User: How does this starting nanobody sit on its target, a GIY-YIG domain-containing protein from Alphaproteobacteria?

Target: MRAEGASVYILLCADGSYYAGLTRKEVETRVSEHNLAINADYTTRRRPVKLVWSEHFELLTDAIAMERRIEGWSRAKKEALIRGDYDALPALAARRNKKGGPGQSSS

Starting binder: QLQLVESGGGLVQAGGSMRLSCAASGTFSINAMGWHRQAPGKQRELVAKIGAFSIYYDDSVKGRFTISRDNTKNTVYLQMNSLKVEDTAVYYCAAYSSVTLRAAYWGQGTQVTVSS

Here is the predicted structure of the unmutated complex.
Amino acid sequence: MRAEGASVYILLCADGSYYAGLTRKEVETRVSEHNLAINADYTTRRRPVKLVWSEHFELLTDAIAMERRIEGWSRAKKEALIRGDYDALPALAARRNKKGGPGQSSS
Amino acid sequence: QLQLVESGGGLVQAGGSMRLSCAASGTFSINAMGWHRQAPGKQRELVAKIGAFSIYYDDSVKGRFTISRDNTKNTVYLQMNSLKVEDTAVYYCAAYSSVTLRAAYWGQGTQVTVSS
């Protein structure tokens, strides 16, 4: 039961870019897998990577939705989350499910 | 560094309510904040934790306790309702490292005593 959730995480890559991911494992284990290039992905050529943020979700579906949302964020929004400046994430973090309209322009 | 100061503890009758506060000050990169408690003769246990997007409660307090955060004041609250004698413990505020994902900073603790 308690193992049904997942963690969402953000890595700082060697080229200065960010990678958002999701794991049902311990996040530290997943970061090690990225650095060992166990599975080829965005981080493979950008190692070493460093964990800069994570959060655990009790429901896998919530983790998946949040990981997708974070992937679409600007660099500035990701950095605000990483430094804990939640006020810089106004509508999304403050209102949870607030929908102002179909929205659609990603950025 | 980061300092955590708890307040709001004390004595309350069973069935009563109490609100704990934890003010965080200093420079920090904090993933989440939460409350742990330690009853006499028991290990410290996680009670509630609030992150950017998620909230966790221990099964023993679900429906009775509510954690919330005021980001403008860097303060986390634990509203405790329908208190039971077994809720008696020292309550500790914690801030969790975004790097290790473990509690990295602890407050001094505040005693909560629930009398029957």

Expert: All structures and binding outcomes here are computed predictions, not measurements. Numbering runs sequentially along each chain, without an antibody scheme.

The binder leans on CDR2. Its Phe53 lies in a largely hydrophobic pocket of target Trp53, Glu55, Phe57, Met66, Trp73 and Leu81, while the backbone of binder residues 52 to 54 hydrogen-bonds to target Glu55, on a strand. CDR1 reaches target Ile82 and Tyr86, and CDR3's Leu101 rests against target Val27 and Ser54.

User: What do the binder replacements Ile30Arg, Asn31Pro and Phe53Asn do?

Expert: The modelled interaction gets much weaker, with no reliable pose. Asparagine probably cannot fill the pocket as Phe53 does, and proline may disturb the backbone bond from binder position 31 to target Tyr86.

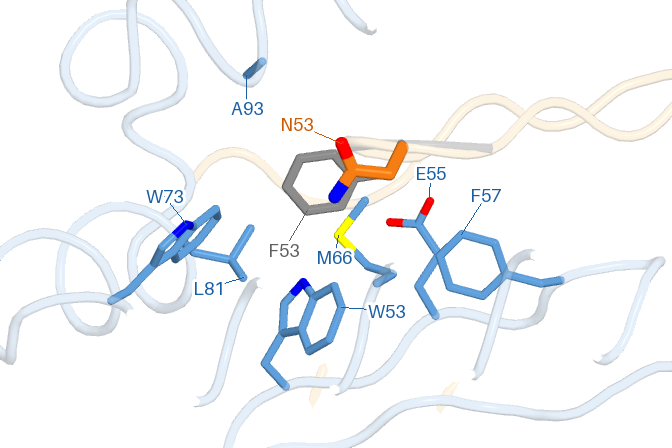
Phe53Asn on the earlier pose near target Met66, Trp73 and Leu81, with the old side chain gray, the new orange and target residues blue. The close-ups each come from a single predicted structure, whose polar contacts are dashed; only those that persist from model to model count as bonds in the text.

User: And Phe53Tyr, Ser54Ile and Val99Leu?

Expert: This mutant's modelled interaction is far weaker, and its placement is uncertain. Tyrosine would bring a hydroxyl into the greasy pocket, while isoleucine removes the binder serine's hydroxyl, a partner for target Glu55. Either could be costly.

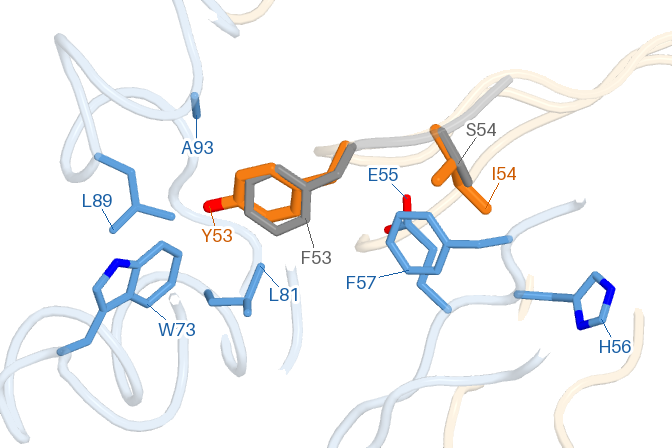
Phe53Tyr and Ser54Ile on the earlier pose, near target Glu55, Phe57 and Trp73.

User: What about Asn31Tyr, Gly51Trp and Tyr56Phe?

Expert: They greatly weaken the modelled interaction, leaving no dependable pose. Binder Gly51 just grazes target Glu55, so tryptophan may lack room there.

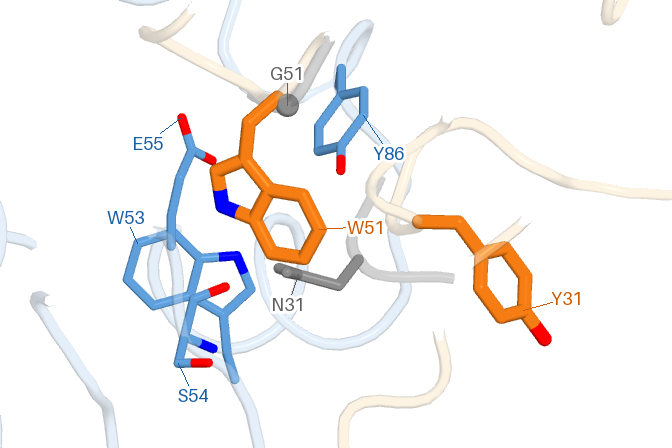
Gly51Trp and Asn31Tyr on the earlier pose, near target Glu55 and Tyr86.

User: How do Asn31Gln, Ala52Trp and Phe53Tyr fare?

Expert: Again the modelled interaction is much weaker, without a trustworthy pose. Binder Ala52 fits against target Tyr86, and enlarging it along with its pocket-filling neighbour plausibly crowds the site.

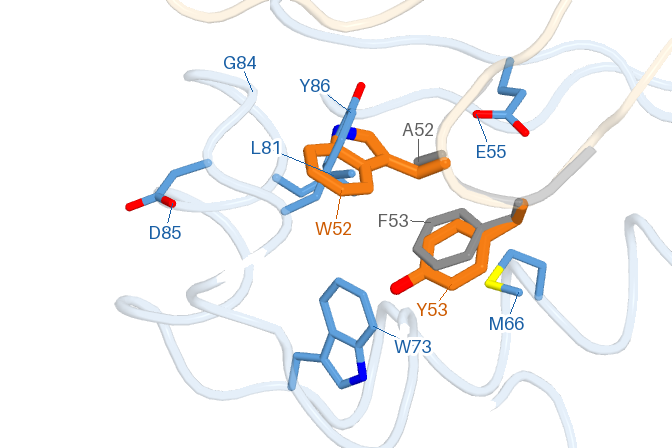
Phe53Tyr and Ala52Trp on the earlier pose, near target Trp73, Leu81 and Tyr86.

User: What about Ala52Pro, Ser98Ala and Leu101Ser?

Expert: The modelled interaction gets much stronger, and this mutant becomes the running best. The pose shifts. Where binder Ser98 only brushed the target strand, Ala98 forms a backbone-to-backbone hydrogen bond with target Ser54. Binder Ser101 gives up leucine's contact with target Val27, but bonds to target Ser54 through both backbone and hydroxyl and lies against Glu55 and His56 beside it.

Binder Pro52 loses alanine's backbone bond to target Glu55 and nestles against that residue and target Tyr86. Binder Leu46 and Lys49 now meet target Glu58, and Lys49 bonds to the backbone of target His56. In exchange, binder Ser29 releases target Ile82, and binder Phe53 loses target Trp53 and its bond to Glu55. Closer pairing of CDR3 with the strand probably explains the gain, though no single replacement can take the credit.

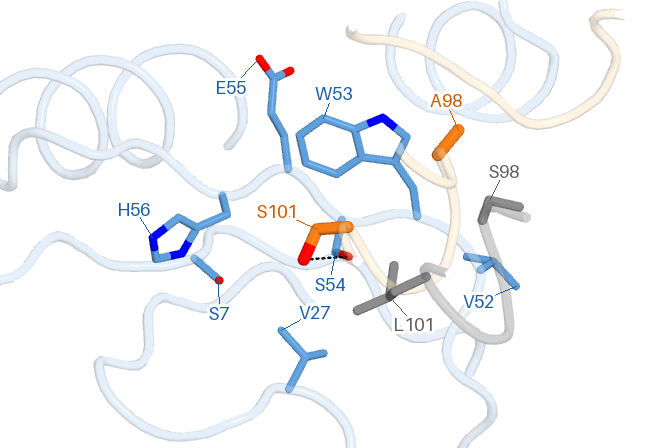
Leu101Ser and Ser98Ala beside target Val27, Ser54 and His56.

User: From there, what do Asn31Asp, Phe53Leu and Ser54Gly do?

Expert: They make the modelled interaction far weaker, and no pose is convincing. Leucine probably fills the pocket less fully, and glycine removes a side chain resting on target Phe57. Aspartate also cannot donate a hydrogen bond to the backbone of target Ser54, as binder Asn31 can.

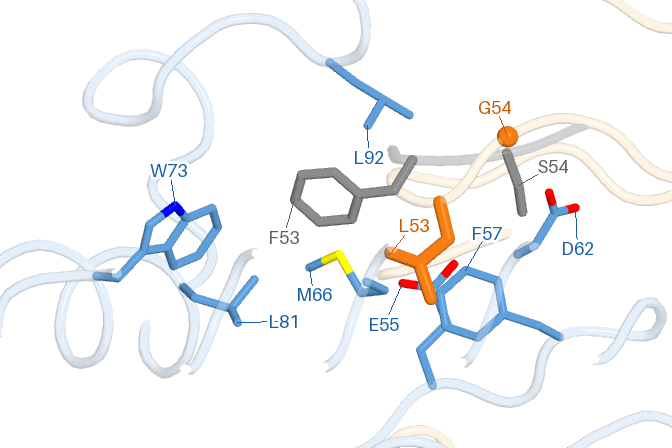
Phe53Leu and Ser54Gly on the earlier pose, near target Phe57, Met66 and Trp73.

User: And Ser29Arg, Ala32Ser and Ile55Thr?

Expert: The modelled interaction is essentially unchanged, so the running best stays. None of these positions had a lasting contact before. Binder Arg29 now bonds to the backbone of target Ile82, binder Ser32 grazes target Glu55, and Thr55 stays free. The added contacts bring no evident net benefit.

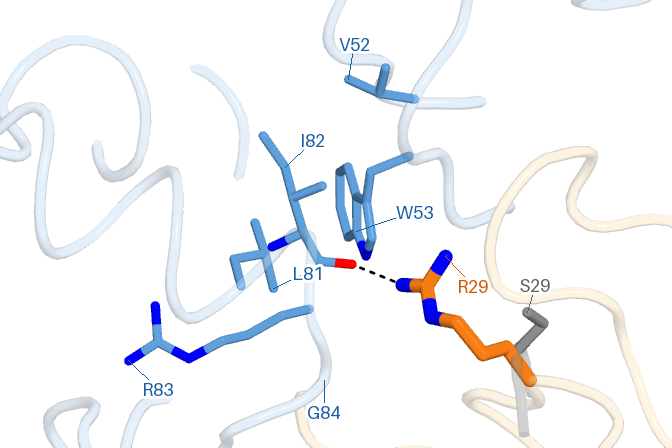
Ser29Arg near target Leu81, Ile82 and Arg83.

User: What happens with Pro52Val, Ala98Thr and Ala104Asp?

Expert: The modelled interaction weakens sharply. Binder Val52 recovers a backbone bond to target Glu55, and binder Thr98 keeps its strand pairing while touching target Trp53. However, binder Val99 and Thr100 lose backbone bonds to target Ser54, and binder Phe53 leaves target Tyr86. The branched threonine may unsettle its neighbours. Position 104 has no steady contact either way.

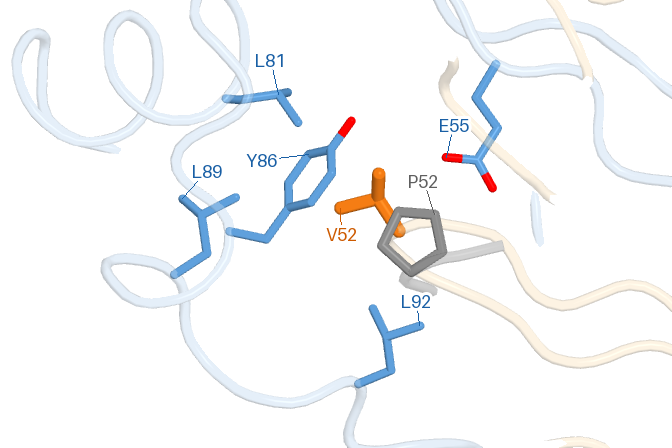
Pro52Val beside target Glu55, Leu81 and Tyr86.

User: What of Lys49Gln, Pro52Val and Arg102Phe?

Expert: A much weaker modelled interaction results, with no reliable placement. In the running best, binder Lys49 forms a salt bridge with target Glu58, and binder Arg102 does so with target Glu26 and Glu28. Removing these positive charges probably suits the acidic surface poorly.

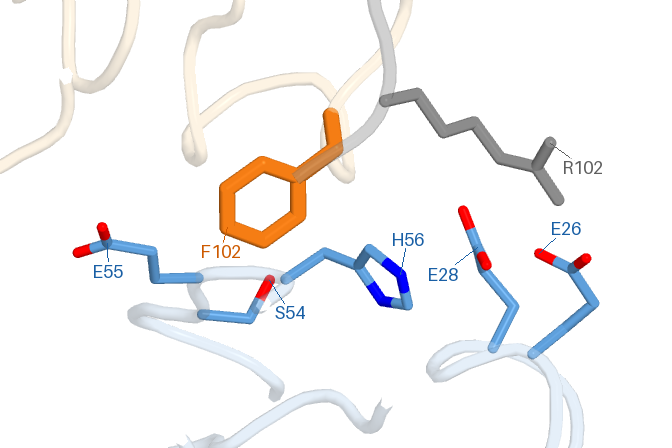
Arg102Phe on the earlier pose, near target Glu26 and Glu28.

User: And Ile30Phe, Ala98Thr and Ser101Gly?

Expert: The modelled interaction gets far weaker. Binder Thr98 and Gly101 keep backbone bonds to target Ser54, but glycine lacks serine's hydroxyl bond and its packing along the strand, which may be the main cost. Binder Phe30 loses a faint touch on target Tyr86, while binder Asn31 gains a hydrogen bond to it.

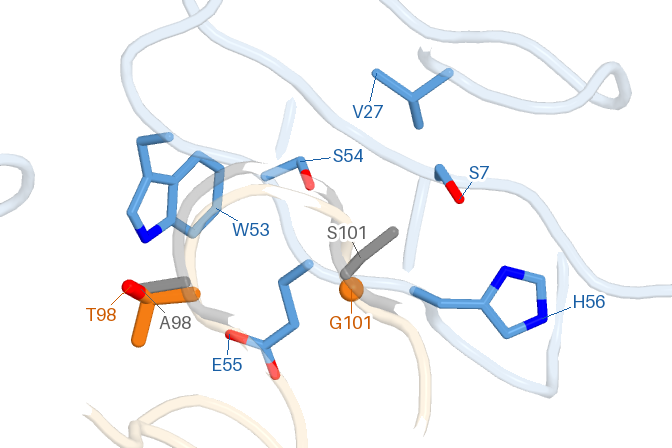
Ser101Gly and Ala98Thr beside target Trp53, Ser54 and His56.

User: How about Pro52Lys, Thr100His and Ser101His?

Expert: This mutant has a much weaker modelled interaction, in a shifted pose. Binder His100 only skims target Glu26 and Glu28, and binder His101 rests on target His56. Both lose their bonds to target Ser54, and binder Ala98 and Val99 lose their backbone pairing with it. Lys52 and its CDR2 neighbours gain bonds to target Glu55, apparently too little to compensate.

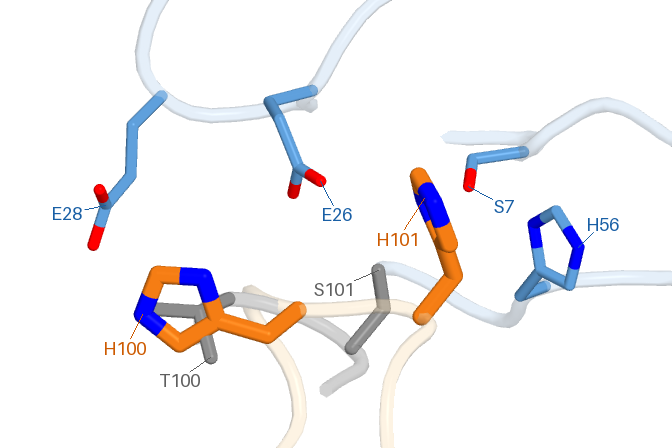
Ser101His and Thr100His near target Glu26, Glu28 and His56, with the old binder laid onto the new pose.

User: What do Ser29Arg, Ala32Ser and Ala103Ile do?

Expert: The modelled interaction gets stronger, making this mutant the running best. Binder Arg29 gains the bond to the backbone of target Ile82, and binder Ser32 lightly touches target Glu55, while binder Tyr56 loses contact with target Leu59. Position 103 has no steady target contact before or after.

The same replacements at 29 and 32 made no clear difference alongside Ile55Thr, so Ile103 may help indirectly, or Thr55 may have masked a gain. The contacts do not settle which.

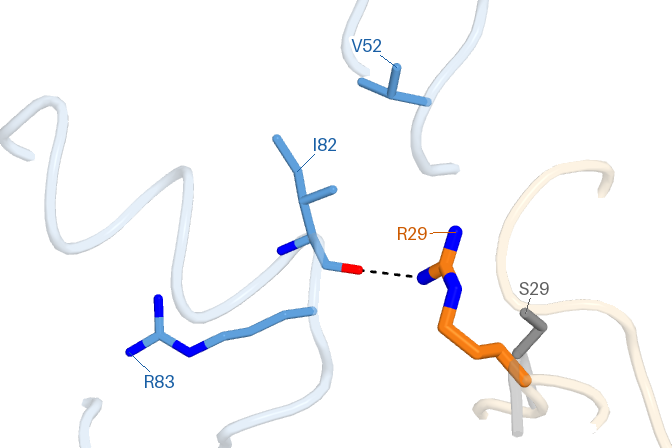
Ser29Arg near target Val52, Ile82 and Arg83.

User: From there, what about Ser97Ala, Ala98Gly and Thr100Tyr?

Expert: They leave the modelled interaction much weaker. Binder positions 97 and 98 lose touch with target Ser54. Binder Tyr100 trades its backbone bond to that residue for packing against target Val27, Glu28 and Leu51, and binder Ser101 loses its backbone bond too. Glycine's flexibility may loosen the pairing.

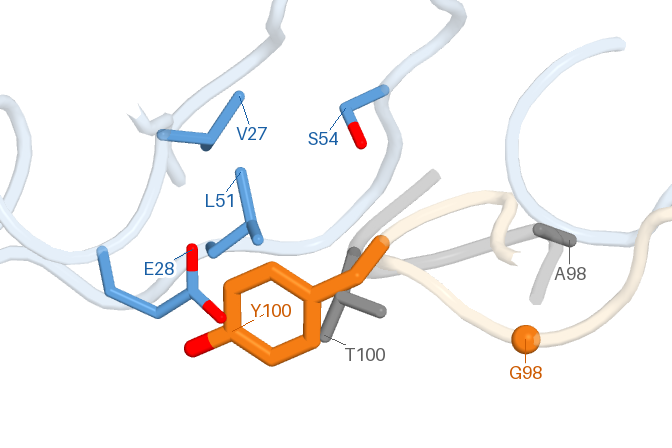
Thr100Tyr and Ala98Gly near target Val27, Glu28, Leu51 and Ser54.

User: And Pro52Val, Ala98Arg and Thr100Ser?

Expert: The modelled interaction is far weaker, despite new hydrogen bonds. Binder Arg98 stays paired with the strand and reaches the backbone of target Leu81 and Ile82, binder Ser100 switches from target Ser54 to Glu28, and binder Val52 bonds to target Glu55. Meanwhile binder Arg29, Phe53 and Val99 lose contacts with target Ile82, Tyr86 and Val52, respectively. The arginines may compete for the same spot.

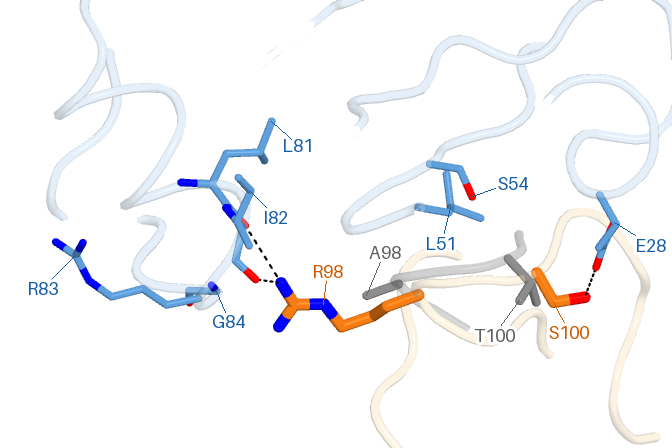
Ala98Arg and Thr100Ser near target Glu28, Ser54, Leu81 and Ile82.

User: What comes of Tyr56Asn, Ala98Val and Val99Ile?

Expert: The modelled interaction weakens greatly, and the pose moves. Binder Val98 loses the backbone pairing with target Ser54, though Ile99 retains it. Binder Asn56 only grazes target Glu58, where tyrosine lay against it, and binder Arg29, Leu46 and Lys49 also lose contacts. Branching at 98 and the missing ring at 56 may both contribute.

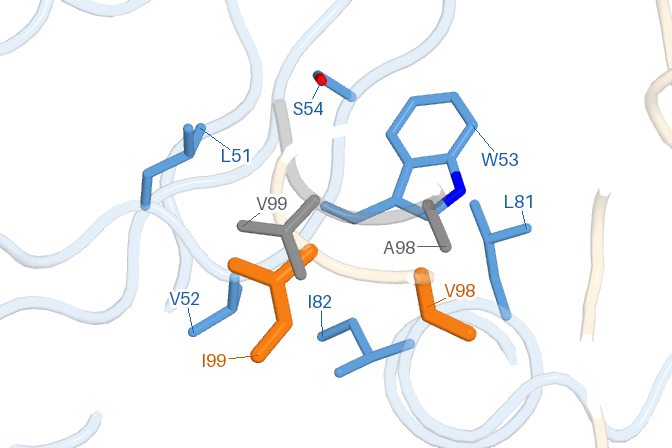
Val99Ile and Ala98Val beside target Leu51, Val52 and Ser54.

User: How do Asp58Leu, Ala98Ile and Arg102Met fare?

Expert: The modelled interaction gets much weaker. Binder Ile98 preserves the strand pairing and touches target Trp53, so branching there does not always break that bond. The likelier cost is the lost salt bridges, from binder Asp58 to target Arg2 and from binder Arg102 to target Glu26 and Glu28.

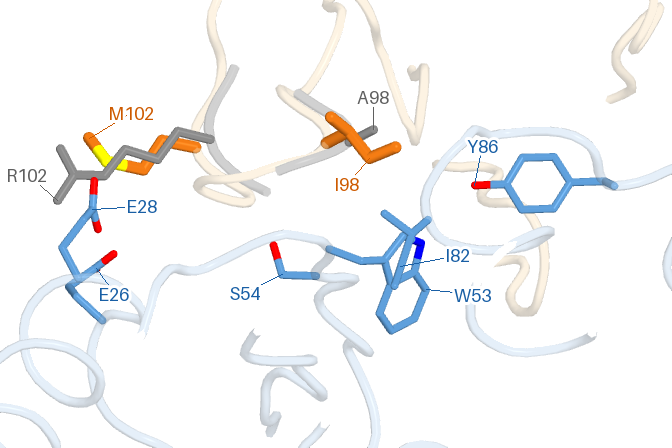
Ala98Ile and Arg102Met near target Glu26, Glu28, Trp53 and Ser54.

User: What about Ser32Val, Ser54Gly and Tyr56Trp?

Expert: This mutant's modelled interaction is far weaker, with no dependable pose to explain why. Binder Ser54 and Tyr56 previously lay against target Phe57 and Glu58, so shrinking one and enlarging the other may spoil CDR2's fit.

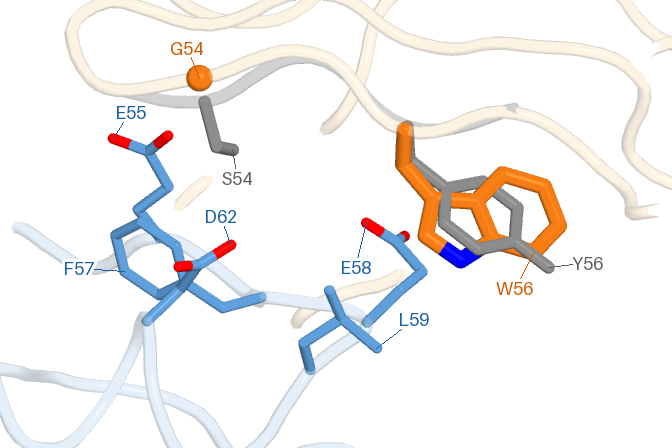
Ser54Gly and Tyr56Trp on the earlier pose, near target Phe57 and Glu58.

User: And Arg29Pro, Ser101Leu and Ile103Ala?

Expert: The modelled interaction becomes much weaker, and the pose shifts. Binder Pro29 loses the bond to target Ile82. Binder Leu101 only skims the strand that serine bonded to, and binder Val99 and Thr100 lose backbone bonds to target Ser54. CDR2 regains backbone bonds to target Glu55 seen at the start, suggesting that serine at 101 helps sustain the newer arrangement.

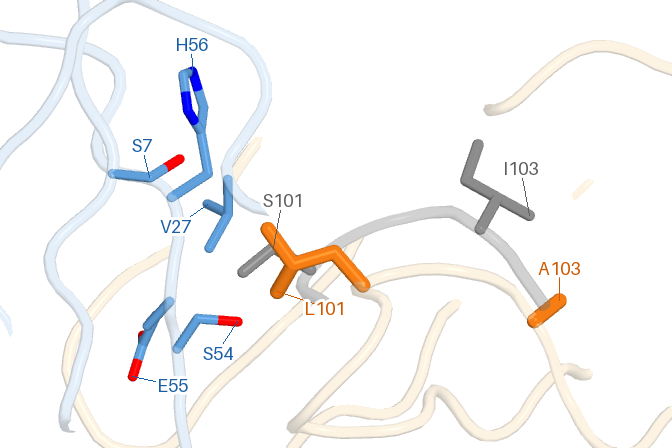
Ser101Leu and Ile103Ala near target Val27, Ser54 and His56.

User: Which design is best overall?

Expert: The one carrying Ala52Pro, Ser98Ala and Leu101Ser, followed by Ser29Arg, Ala32Ser and Ala103Ile. Its modelled interaction is much stronger than the starting design's, and its interface is predicted with confidence.

Final binder: QLQLVESGGGLVQAGGSMRLSCAASGTFRINSMGWHRQAPGKQRELVAKIGPFSIYYDDSVKGRFTISRDNTKNTVYLQMNSLKVEDTAVYYCAAYSAVTSRIAYWGQGTQVTVSS

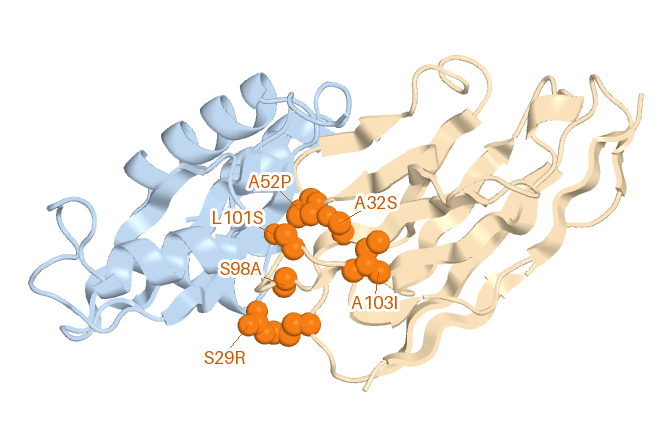
The whole final complex, with the target pale blue, the binder pale orange and side chains that differ from the start as orange spheres.

User: What does this target want from a binder?

Expert: The predictions favor binder residues 98 to 101 lying along the target strand, their backbone hydrogen-bonded to target Ser54. The preferred run is a small alanine at 98, valine at 99 against target Leu51 and Val52, threonine at 100 and a compact, hydroxyl-bearing serine at 101.

They also favor binder Phe53 in the pocket around target Met66, Trp73 and Leu81, flanked by binder Pro52 and Ser54, with binder Tyr56 against target Glu58. Complementary charges surround this core: binder Lys49 with target Glu58, binder Asp58 with target Arg2, and binder Arg102 with target Glu26 and Glu28.

Because the replacements come in groups, each preference is an inference. With that caution, the predictions argue against bulk at binder positions 51, 52, 98, 100 and 101, glycine at 54, 98 or 101, a smaller or more polar side chain at 53, and neutralizing the salt bridges. New side-chain contacts do not appear to repay lost backbone pairing with the strand.